# Side-chain swaps in a minibinder against a DUF302 protein

The target is a bacterial DUF302 domain-containing protein.

Target sequence: MKCGLKKKVTLPFAQSIANIKKELSNEGFLVLTEFNMRAILKDALGVEFESYILLGVLNPAFTHRILISQKEAGIFLPIQIAIYEEFGEIWVCSELASDSMGGAENPQLADIAAEMDISIGRAMERV

Starting minibinder: SYEEELYRRIRRNPGRNAGVRRAFRRELRNAQRYLREAERAIREKARSGEISEEEAAAYIAAVRIASRSAVQRLARFFLNLLDIPNS

The predicted pose of the binder on its target:
């Protein structure tokens, strides 16, 4: 199974979070959620976990176009991006809007999702 | 809603579920802060003339819908955590 867009990054973890937020902002994406999975799992289950941040992001203009095209597509938003440590390396992994919204039954929605994927891809190229 | 169900489940054993409650409340407050920041950013764009007032209203409505969806997914995730044995 293939994750959407995935890239290894070289900045320290906290700086990588700030950097992806900055590059997403340059593409018009706002952060709506930031889940600290390590803190959640420690508090809820008492287990230790490597650093893992799950961001929920959206671009308001794309989102408005999506909802006009197909109102129930709102259940696929915001787009999730994971930043995590694994074996001493730091990874950024983004889902693709087209995986949820790229179906043939609504070509207009599929086109919007493809535009979002390109925009997210530009941000990830710069991190 | 998943949020209502989560609170019902937490209240069944409030001592045992204190960690889950604490984690959920923290993440919910962060999401609420992000929503306010997003609304402020959209309003600032309208104030500066970058977008129209009509566009700003539409964008804020869209962001609120997405924020509600994210909160429900978060609550669902925490409900799943309650099904894991507490050690």
């Amino acid at each position: 199974m293939k994750c959407g867009l995935k890239k290894k990054v070289t900045l320290p973890f906290a700086q990588s979070i700030a950097n992806i937020k900055k590059e997403l902002s340059n593409e018009g994406f706002l952060v709506l959620t930031e889940f600290n999975m390590r803190a959640i799992l420690k508090d809820a289950l008492g287990v230790e976990f490597e650093s893992y941040i799950l961001l929920g992001v959206l671009n308001p203009a794309f989102t408005h176009r999506i909802l006009i095209s197909q109102k129930e597509a709102g259940i696929f938003l915001p787009i999730q991006i994971a930043i995590y440590e694994e074996f001493g390396e730091i990874w950024v992994c983004s889902e693709l809007a087209s995986d949820s919204m790229g179906g043939a039954e609504n070509p207009q929605l599929a086109d919007i999702a493809a535009e979002m994927d390109i925009s997210i891809g530009r941000a990830m190229e710069r991190v | 809603s998943y949020e209502e169900e989560l609170y019902r489940r937490i209240r069944r054993n409030p001592g045992r579920n204190a960690g889950v409650r604490r984690a959920f409340r923290r993440e919910l407050r962060n999401a609420q802060r992000y929503l306010r920041e997003a609304e402020r950013a959209i309003r600032e764009k309208a104030r500066s003339g970058e977008i129209s007032e009509e566009e700003a209203a539409a964008y804020i409505a869209a962001v609120r819908i997405a924020s509600r969806s994210a909160v429900q997914r978060l609550a669902r995730f925490f409900l799943n955590l309650l099904d894991i044995p507490n050690s």

All structures and binding effects here come from computation, and none has been measured.

Round 1. A62M+I65M+A66S+F77A, all in the binder's third helix, is expected to be a weaker binder than the start, which remains the working design. M62 adds target H64 to its contact with T63, but M65 only grazes target L67, S66 loosens the hold on target L58 and L77, and A77 falls short of target M37. Thinner hydrophobic contact is a plausible cause.

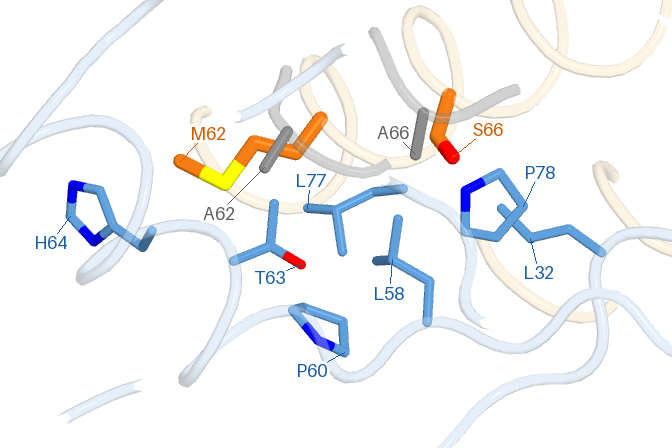
A62M and A66S near target L58, T63, H64 and L77, with old side chains gray, new ones orange and target residues blue. These views use one predicted model apiece and draw its polar contacts as dashes; the text goes by what most predictions agree on, which may be fewer bonds.

Round 2. With A23R+E27I+A31P+S87A, predicted binding is greatly reduced. The variant cannot be placed reliably, so its contacts are unknown. The old E27 lay against target F35 and I40, and proline at 31 may distort the binder's second helix.

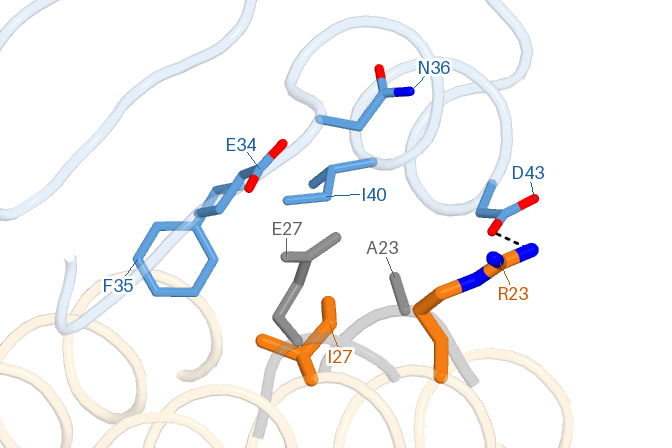
E27I and A23R beside target F35, N36, I40 and D43.

Round 3. R26F+A58T+A70M+L74M scores far below the working design. M70 extends from target P78 to T33 and F35, while T58 and M74 keep their predecessors' partners. Phenylalanine cannot replace the salt bridge from binder R26 to target D43, and that loss may outweigh the added packing.

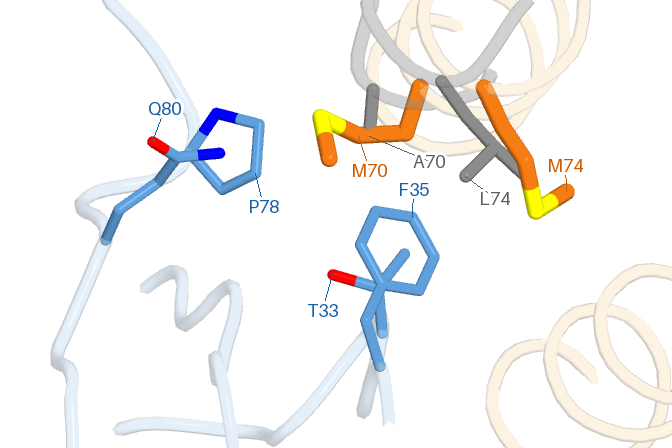
A70M and L74M with target T33, F35, P78 and Q80.

Round 4. R22K+A23K+A38N+F77M reduces predicted binding. K22 gives up arginine's salt bridge to target D43, which K23 touches without pairing charges. Yet N38 gains a hydrogen bond to the backbone of target V31, and M77 reaches target I40 as well as M37. Lost contacts with target A44 and P60 may count, but the picture is mixed.

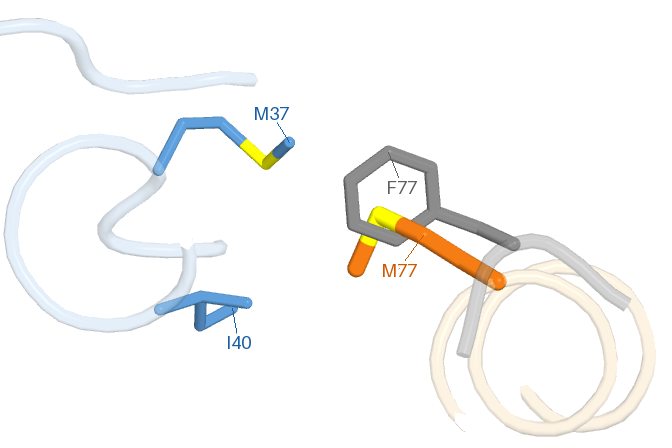
F77M next to target M37 and I40.

Round 5. E27D+Y34F+R73L+L74S is expected to be a much weaker binder, and its position on the target is uncertain. Phenylalanine lacks the hydroxyl of binder Y34, a residue that hydrogen-bonded to target K21 and E34. Leucine cannot copy R73's bonds to the backbone of target L77 and P78, and the other swaps shorten side chains that rested on target F35. Any of these could matter.

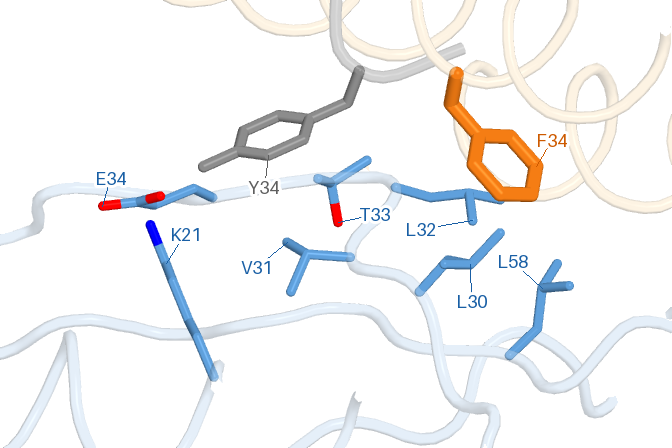
Y34F among target K21, V31, L32, T33 and E34.

Round 6. I10L+A46G+S69N+P85A improves predicted binding and becomes the working design. N69 keeps serine's hydrogen bond to the backbone of target L77, while L10 and G46 make no lasting contact. A85 brushes target A44 and L45, and binder L81 and V63 gain target A44 and L58, respectively. Removing proline may let the end of the third helix settle, though the contacts single out no swap.

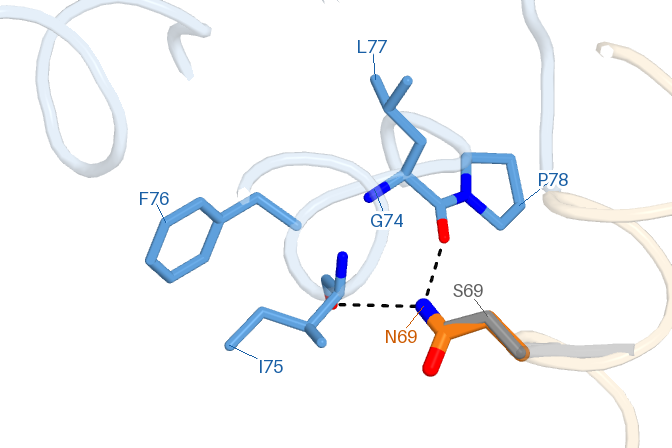
S69N beside the target stretch from G74 to P78.

Round 7. Predicted binding is sharply reduced by R26V+E27F+Y34W+A66W, and no dependable model of the complex emerges. Valine removes the charge that paired with target D43. Tryptophan may be too bulky both at 34, along the target strand from V31 to E34, and at 66, where a small alanine met target L77 and P78.

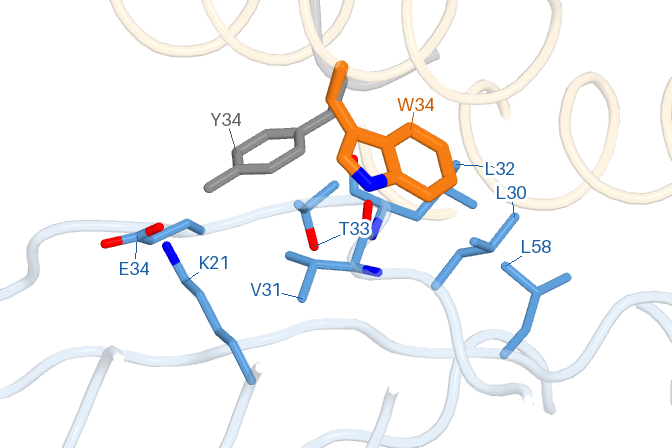
Y34W near target K21 and L30 to E34, with the variant laid onto the earlier design's pose.

Round 8. N30S+I42M+A62R+L74Y scores below the working design. R62 hydrogen-bonds to target H64 and reaches L67, Y74 hydrogen-bonds to target T33, and S30 skims target E34. Against that, M42 leaves target L30, binder A58 leaves target H64, and binder A66 leaves target L77. The new polar bonds apparently do not repay the lost packing.

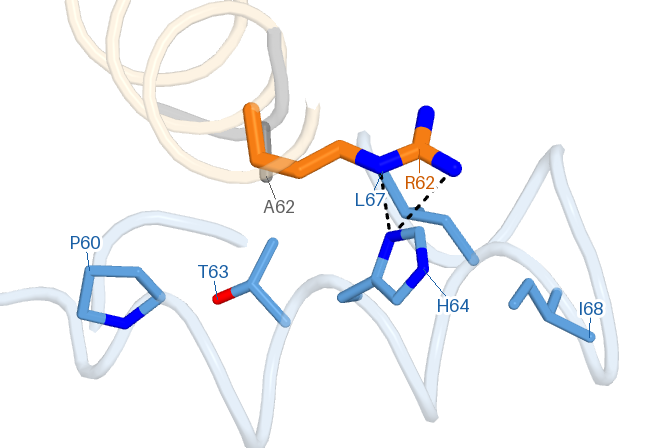
A62R with target P60, T63, H64 and L67.

Round 9. R26V+E27A+A58T+L81Y is expected to be a far weaker binder. V26 loses the salt bridge to target D43, A27 keeps target F35 but not I40, and Y81 keeps target L45 but not A44. T58 still meets target H64. The losses cluster on the target helix bearing I40 and D43, suggesting that it is an important anchor.

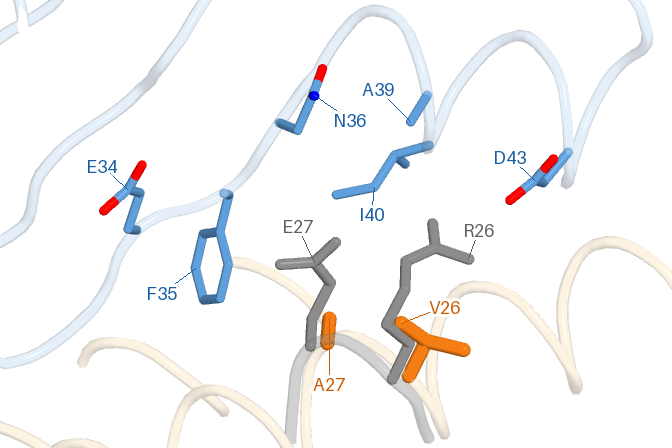
E27A and R26V facing target F35, I40 and D43.

Round 10. For A23Y+R26M+V63L+F77V, predicted binding is heavily reduced. Y23 spreads over target A39, I40 and D43 and bonds to the N36 backbone, but neither M26 nor binder R22 now pairs with target D43. L63 trades target P60 for L32, and V77 hardly reaches target M37. Aromatic coverage seems a poor substitute for the charge pairing.

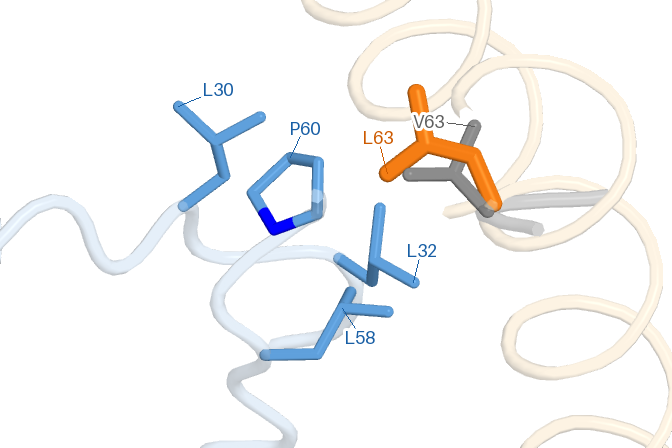
V63L among target L30, L32, L58 and P60.

Round 11. Y34A+A62T+F77W+F78W scores far below the working design. T62 adds target H64 and L67, and the tryptophans cover more of the target between M37 and A44. Binder A34, however, retains only target L32, losing tyrosine's hydrogen bonds to K21 and E34 and most of its strand contact. This is the likeliest cost, although binder R22 also loses its salt bridge.

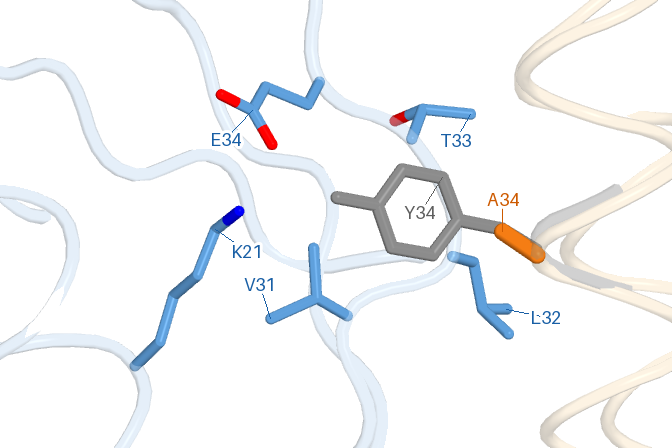
Y34A opposite target K21 and V31 to E34.

Round 12. N30S+A41T+A58R+A62L is expected to be a stronger binder and takes over as the working design. R58 adds a hydrogen bond to target H64, L62 covers target T63 and H64, T41 gains target L30, and S30 lightly touches target E34. Binder E27 and R73 also gain bonds to the target backbone. These additions may act together, and the loss of R22's salt bridge suggests that it is dispensable while R26's remains.

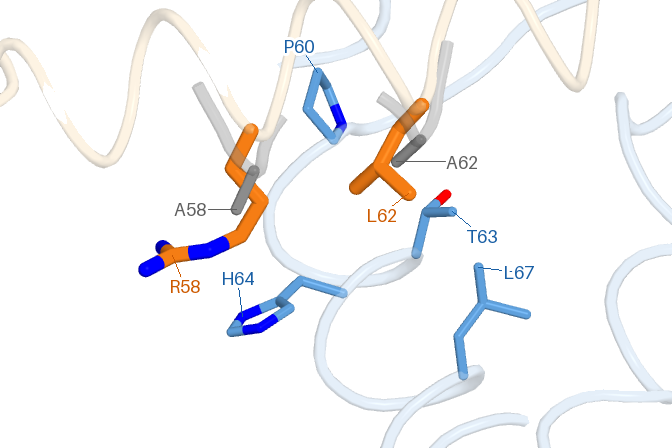
A62L and A58R with target P60, T63, H64 and L67.

Round 13. G46A+R58A+N69S+A85P, which restores starting residues, scores below the working design. A58 loses target H64, S69 loses asparagine's bonds to the backbone of target G74 and L77, and P85 withdraws from target A44 and L45. Position 46 has no lasting contact either way. This supports the earlier swaps as a group without separating them.

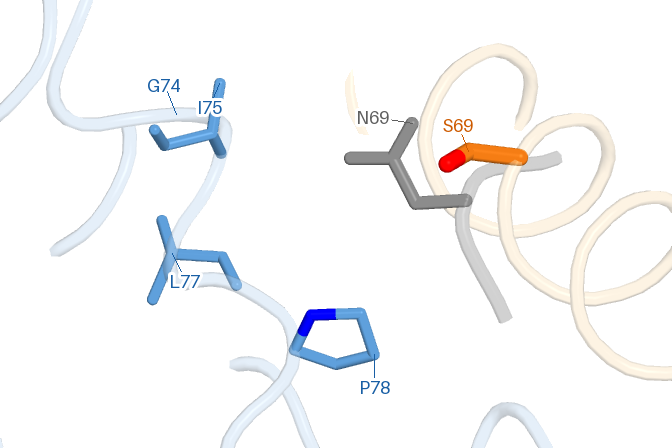
N69S near target G74, I75, L77 and P78.

Round 14. A23F+R26A+L35G+L81A greatly reduces predicted binding. F23 lies across target A39, I40 and D43, but A26 cannot form the salt bridge. Binder A81 loses target A44, and G35 gives up a slight contact with target L32 and may loosen the second helix. Again, a ring at 23 does not appear to compensate for losing R26.

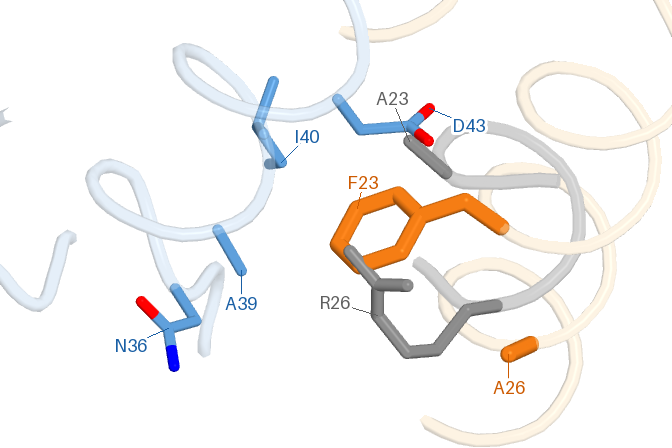
A23F and R26A beside target N36, A39, I40 and D43.

Round 15. R22K+R26F+R58Q+A70F is expected to be a much weaker binder. K22 forms a salt bridge to target D43 as F26 loses one, without rescuing the design. Q58 drops the hydrogen bond to target H64, and F70 meets target T33 instead of P78. With several anchors disturbed together, the blame cannot be divided.

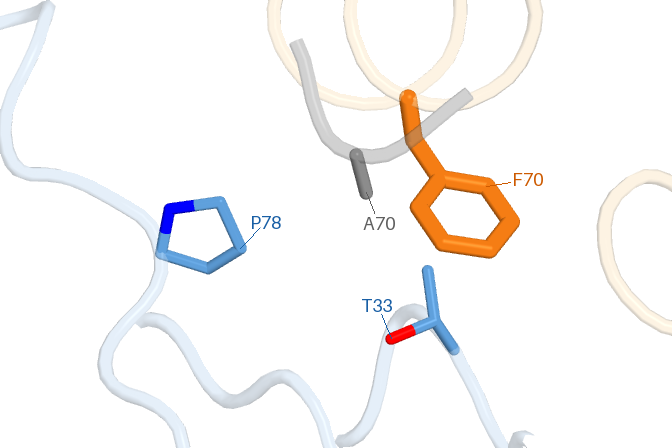
A70F with target T33 and P78.

Round 16. E27T+Y34R+L35I+F78V scores far below the working design. R34 forms a salt bridge with target E34 but brings its positive charge close to target K21, which probably repels it. T27 loses target I40 and the bond to the N36 backbone, V78 also loses target I40, and I35, like leucine, only grazes target L32.

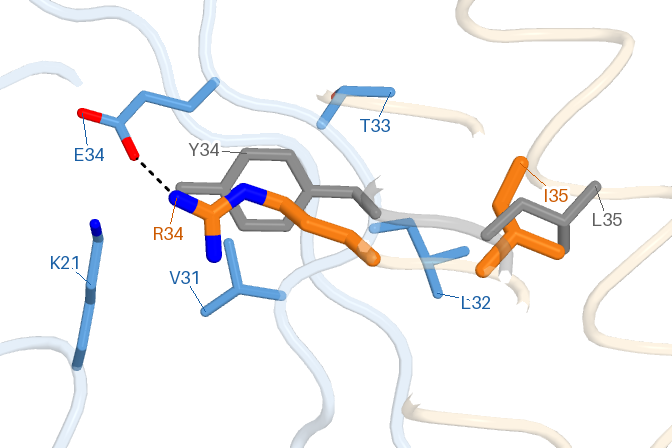
Y34R and L35I near target K21 and V31 to E34.

The best design overall comes from round 12 and carries I10L+N30S+A41T+A46G+A58R+A62L+S69N+P85A. It scores above the start, and its interface is modelled with confidence.

Final sequence: SYEEELYRRLRRNPGRNAGVRRAFRRELRSAQRYLREAERTIREKGRSGEISEEEAARYIALVRIASRNAVQRLARFFLNLLDIANS

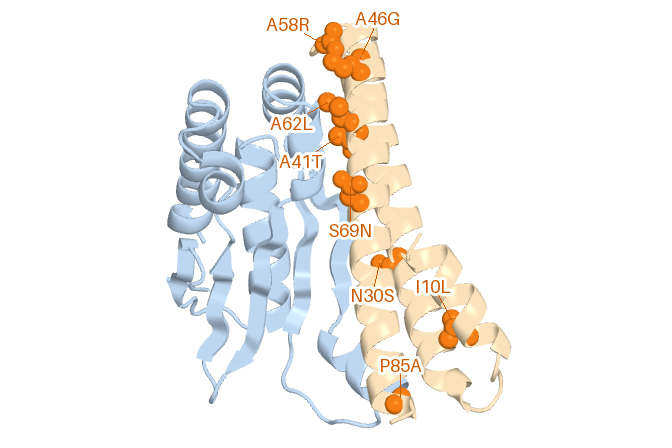
The whole final complex, with the target pale blue, the binder pale orange and side chains that differ from the start as orange spheres.

On the binder's second helix, the predictions favor R26 paired with target D43, E27 lying over target F35 and I40 and bonding to the N36 backbone, and Y34 resting on the target strand while hydrogen-bonding to K21 and E34. Every variant that replaces one of these scores far lower, though always alongside other swaps. Tyrosine plausibly suits its site because it offers a ring and an uncharged polar tip between opposite charges. Nearby, binder T41 and I42 cover target L30.

On the third helix, the predictions favor R58 and L62 around target H64, with N69 and R73 donating hydrogen bonds to the target backbone from G74 to P78. The rest is largely hydrophobic: binder Y59 on target P60, compact V63, A66 and A70 against target L32, L58 and P78, and larger L74, F77, F78, L81 and I84 along the target surface from F35 to L45. They also lean toward alanine over proline at 85.

The predictions argue against removing the charge at binder position 26, placing a positive charge at 34 beside target K21, or shrinking F77 and F78. Extra bulk at 23, 66 or 70 appears only in lower-scoring variants, and added contact elsewhere never makes up for losing R26 or Y34.